A tryptophan immediately before the first catalytic cysteine is the most distinctive residue of the site considered here, on thioredoxin from Moheibacter. The binder is a nanobody (VHH) of 116 residues. All structures and changes in binding described below are computational predictions, and none has been observed experimentally.

Target sequence: MFVEIAEDNLQEVLNQNPKVLVQFGATWCGNCRLLKPKVKRLAEAYPEIQFIYVDAEKFPESRKLAEVNNLPTFAIFKDGKFVNQVVTSKEEHLKEITNEIAGL

Starting nanobody: EVKLVESGGGLVQPGGSLRLSCAASGSNFKFIGMGWYRQTPGKQRDLVADIGRSGFTNYGDSVKGRFTISRDNTKNTVYLQMNSLKPEDTAVYYCYGMDYDEITYWGQGTQVTVSS

Residues are numbered sequentially along each chain, without an antibody numbering scheme. In the starting model, the nanobody surrounds the target's W28 with side chains from all three CDRs, while CDR2 also reaches the target's E57, R63 and the loop from V68 to L71. Each mutant carries one edit to the nanobody and is compared with the reference, the best design up to that point.

## D50Y

The first edit places tyrosine at CDR2 position 50, where aspartate packs against the target's W28 and hydrogen-bonds to the backbone of its G30. The mutant is predicted to bind far worse and is dropped. No reliable binding geometry emerges, so its contacts cannot be described. A large aromatic ring probably cannot fit where a short carboxylate meets the target's backbone.

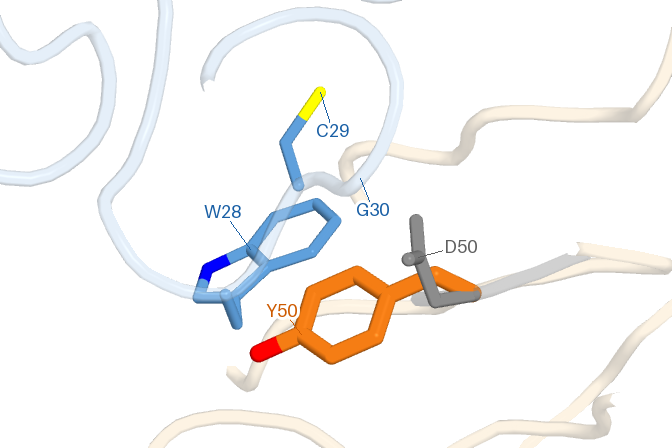
D50Y laid onto the reference pose near the target's W28, C29 and G30, with the old side chain in gray, the new one in orange and target residues in blue. Here and below, any dashes link polar atoms that lie close in one sampled model; some don't hold up in repeat predictions, and the text doesn't count them.

## Y59I

Y59, in CDR2, hydrogen-bonds through its backbone to the target's N31. Isoleucine here yields a predicted binder equivalent to the reference, and is not adopted. I59 only grazes N31, and the backbone bond from the nanobody's R53 to the target's E57 also disappears. Neither bond, nor the tyrosine ring, seems essential.

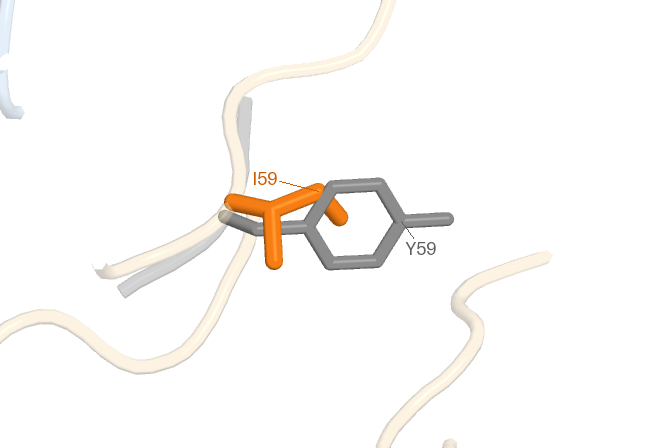
The Y59I edit, with no target residue near enough to be drawn.

## F56G

This edit removes the side chain of CDR2 residue F56, which lies against the target's W28, A56, E57, R63, V68, N69 and L71. The computed effect is detrimental, and phenylalanine stays. The mutant cannot be placed on the target with confidence. Glycine presumably leaves this partly hydrophobic pocket empty, and it may also make the loop more flexible.

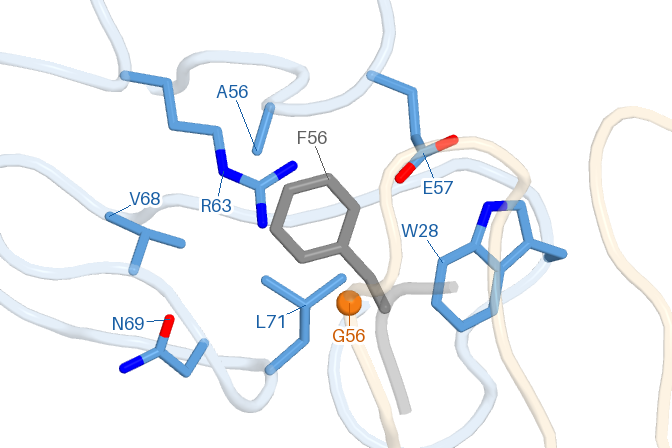
F56G among the target's W28, A56, E57, R63, V68, N69 and L71.

## Y96L

At the base of CDR3, Y96 hydrogen-bonds to the backbone of the target's W28. With leucine in its place, the modelled interface binds no differently, and the reference is unchanged. L96 has no persistent contact with the target. The lost bond may be worth little because water can satisfy an exposed backbone group about as well.

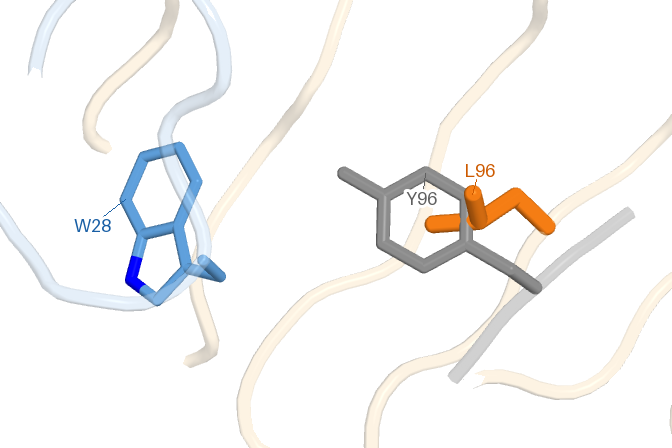
Y96L beside the target's W28.

## D50P

Proline now replaces D50, the CDR2 residue that touches the target's W28 and bonds to its G30 backbone. Predicted affinity falls far below that of the reference, and the edit is discarded. As with tyrosine, no trustworthy pose is found. Proline may distort the local backbone, but the simplest reading of both mutants is that this position needs the compact hydrogen-bonding group that each removes.

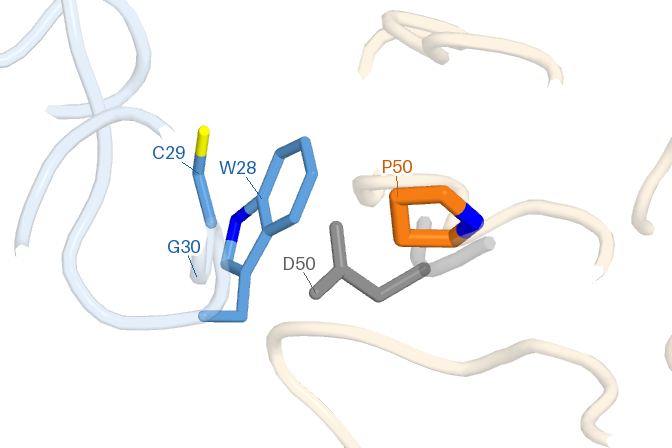
D50P with the target's W28, C29 and G30.

## I32P

I32, in CDR1, rests against the target's W28. Changed to proline, it gives a nanobody expected to bind just like the reference, which is retained. P32 makes only glancing contact with the tryptophan. This suggests that I32 supplies a minor part of the packing around a ring that several other residues also touch.

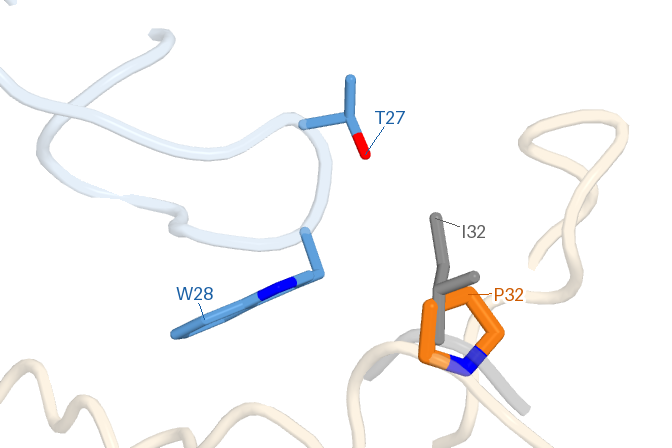
I32P near the target's T27 and W28.

## T57M

The nanobody's T57, in CDR2, hydrogen-bonds to the target's N70 and forms a backbone-to-backbone bond with its L71. The methionine mutant brings no predicted gain or loss and is set aside. M57 keeps the L71 bond but loses the one to N70, and the bond from framework Y37 to the target's R33 also lapses. The position probably contributes mainly through its backbone, which both amino acids can offer.

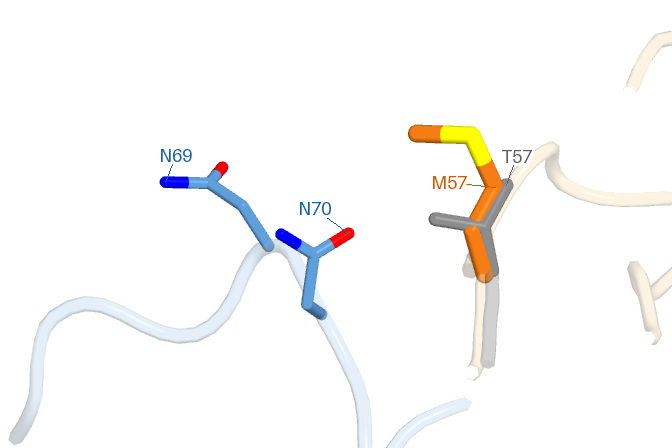
T57M beside the target's N69 and N70.

## E102Q

This edit removes the charge of CDR3 residue E102, which packs against the target's T27. It yields a binder computed to match the reference, so glutamate remains. Q102 touches T27 in the same way. The two side chains are nearly identical in shape, and the charge appears to matter little here.

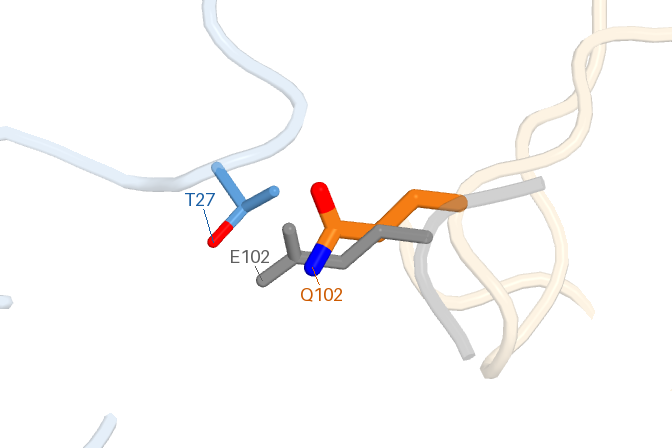
E102Q next to the target's T27.

## F56L

Leucine replaces the nanobody's F56 in the pocket formed by the target's W28, A56, E57, R63, V68, N69 and L71. The predicted effect is beneficial, and F56L becomes the reference. L56 touches the same residues, while the neighbouring S54 gains hydrogen bonds to the target's E57 and R63. A smaller hydrophobic side chain may fill the pocket while letting CDR2 settle closer to its polar rim. Taken with the glycine mutant, this suggests that the pocket needs filling but does not need an aromatic ring.

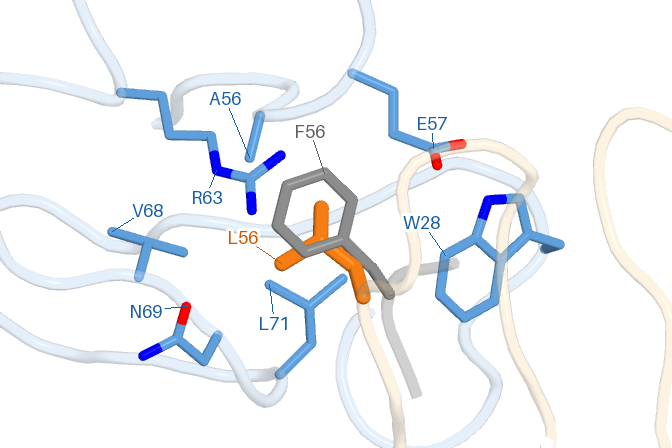
F56L among the target's W28, A56, E57, R63, V68, N69 and L71.

## N28T

The nanobody's N28, in CDR1, has no lasting contact with the target. With threonine here, the interface is predicted to bind much as before, and the edit is not carried forward. T28 likewise stays clear of the target, which probably explains the indifference.

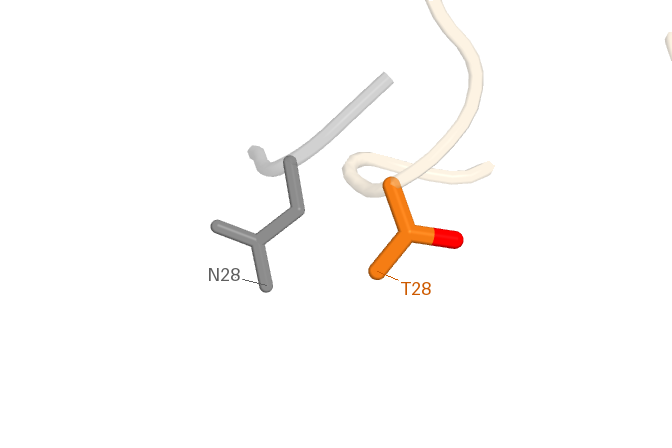
The N28T edit, with no target residue within drawing distance.

## N58D

In CDR2, N58 packs against the target's C29 and N31 and hydrogen-bonds to the latter. The aspartate mutant improves on the reference in computed affinity, making F56L/N58D the new reference. D58 keeps those contacts and adds hydrogen bonds to the backbone of the target's G30 and N31. These residues begin a helix, where backbone NH groups lack partners within the helix itself. A carboxylate offers two accepting oxygens and complements the partial positive charge there, which plausibly accounts for the gain.

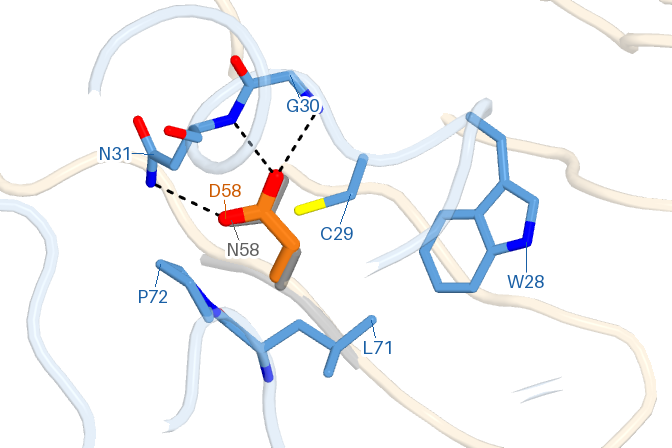
N58D with the target's W28, C29, G30, N31, L71 and P72.

## D58K

Lysine replaces the nanobody's D58, which touches the target's C29 and bonds to its G30 and N31. This mutant is expected to bind far more loosely, and aspartate is kept. The lysine packs against the target's N31 and P72 and bonds to its S89, abandoning the backbone at the start of the helix.

The rest of the interface shifts as well. The nanobody's I32 moves from the target's W28 to T27, and its T57 gains a backbone bond with the target's N69. The bonds from Y37 to the target's R33 and from D50 to the target's G30 are lost. A long, positive side chain cannot accept hydrogen bonds from the helix and probably pushes the nanobody out of position.

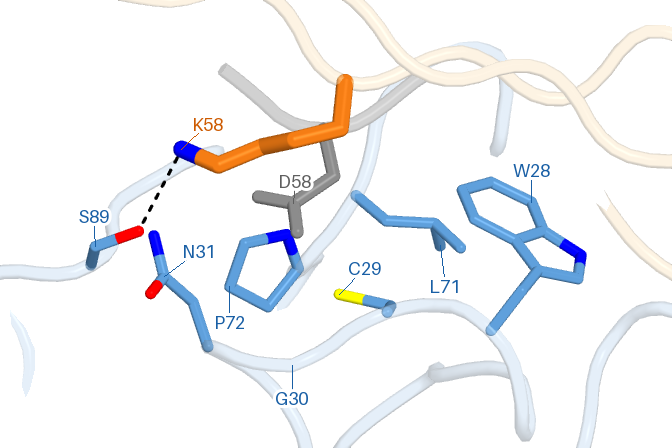
D58K with the target's W28, C29, G30, N31, L71, P72 and S89.

## M98L

M98, in CDR3, lies against the target's T27 and W28. The leucine mutant is predicted to bind worse and is dropped. L98 still touches both residues, but the nanobody's I32 loses contact with W28 and its E102 with T27. Branched leucine may fit this surface less readily than flexible methionine and so displace its neighbours. The loss of I32 packing is unlikely to be the whole explanation, since I32P weakens that contact at no evident cost.

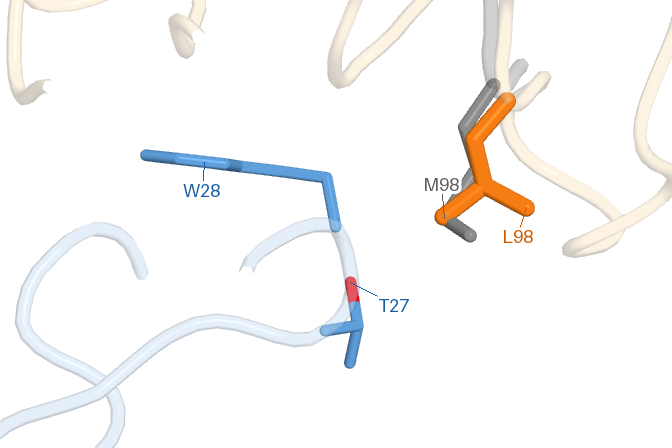
M98L against the target's T27 and W28.

## D58L

This edit puts a hydrophobic side chain in place of the nanobody's D58, the hydrogen-bonding partner of the target's G30 and N31. Leucine yields a looser binder in the model, and the reference stands. L58 merely packs against N31, and the nanobody's I32, T57, Y37 and D50 gain and lose the same contacts as in the lysine mutant. Because leucine is neutral, that rearrangement probably follows from added bulk and lost hydrogen bonds. Positive charge may explain the larger penalty for lysine.

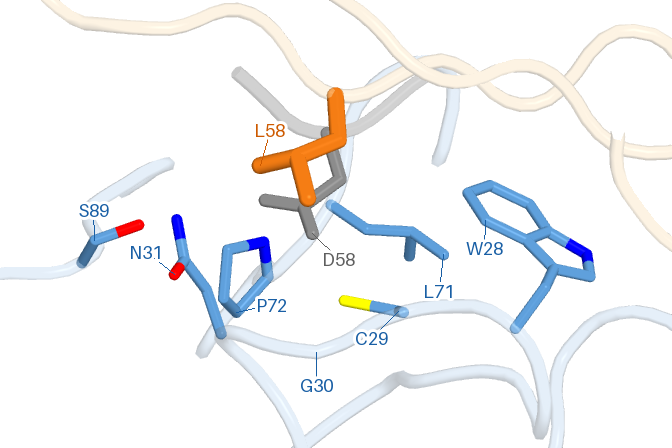
D58L with the target's W28, C29, G30, N31, L71, P72 and S89.

## G52S

G52, in CDR2, only brushes the target's W28 and E57. Serine here is computed to be strongly detrimental and is rejected. No dependable pose is obtained, and the faint original contacts do not explain so large an effect. There may be no room for a side chain, or the loop may require a backbone conformation that favors glycine.

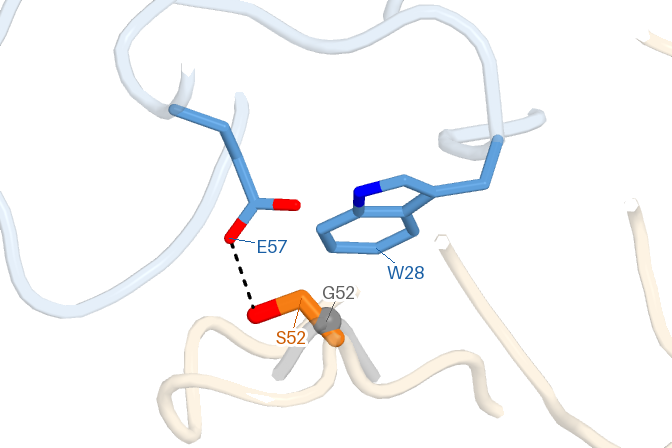
G52S near the target's W28 and E57.

## D58S

Serine replaces the nanobody's D58, again altering the contacts with the target's C29, G30 and N31. The interface is predicted to bind about as well as in the reference, which keeps its aspartate. S58 retains a hydrogen bond to N31, and it both packs against the target's L71 and bonds to its backbone. The bond from Y37 to the target's R33 is lost. The new contacts may offset the missing ones, suggesting that a small hydrogen-bonding side chain can serve here without a negative charge.

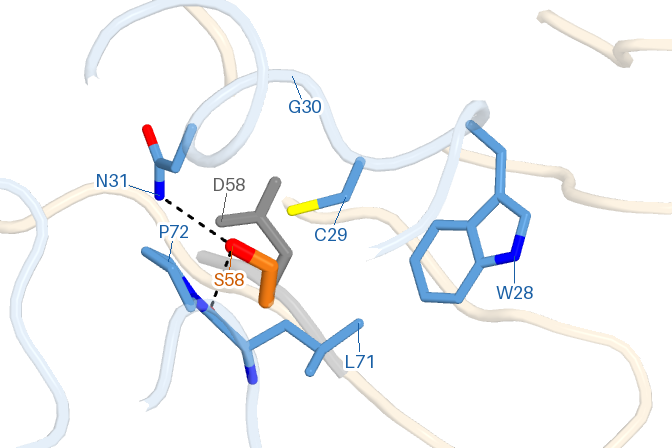
D58S with the target's W28, C29, G30, N31, L71 and P72.

## The resulting design

The best design overall is F56L/N58D, which is predicted to bind far better than the starting nanobody, although confidence in its modelled interface is only moderate.

Final nanobody: EVKLVESGGGLVQPGGSLRLSCAASGSNFKFIGMGWYRQTPGKQRDLVADIGRSGLTDYGDSVKGRFTISRDNTKNTVYLQMNSLKPEDTAVYYCYGMDYDEITYWGQGTQVTVSS

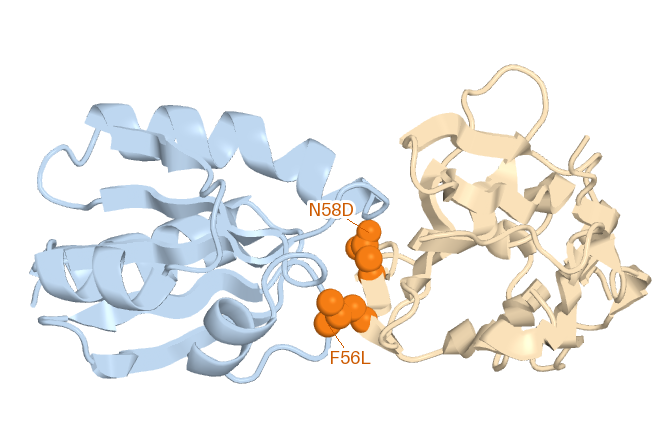
The final complex, with the target in pale blue, the nanobody in pale orange and the side chains that differ from the start as orange spheres.

Against this thioredoxin, the predictions favor an interface carried chiefly by CDR2. Nanobody position 56 needs a hydrophobic side chain in the pocket beside the target's W28, with leucine preferred to phenylalanine and glycine disfavored. Position 58 needs a small polar group at the start of the helix bearing the target's G30 and N31. Aspartate or serine suits it, whereas lysine and leucine should be avoided.

The models also favor keeping aspartate at nanobody position 50 over tyrosine or proline, glycine at 52 over serine, and methionine at 98 over leucine. Positions 28, 32, 57, 59, 96 and 102 each tolerate the one substitution tested, without predicted benefit. What this target appears to want is a well-fitted hydrophobic residue beside its tryptophan and compact hydrogen-bonding partners at its active-site helix, with no added bulk at those polar positions.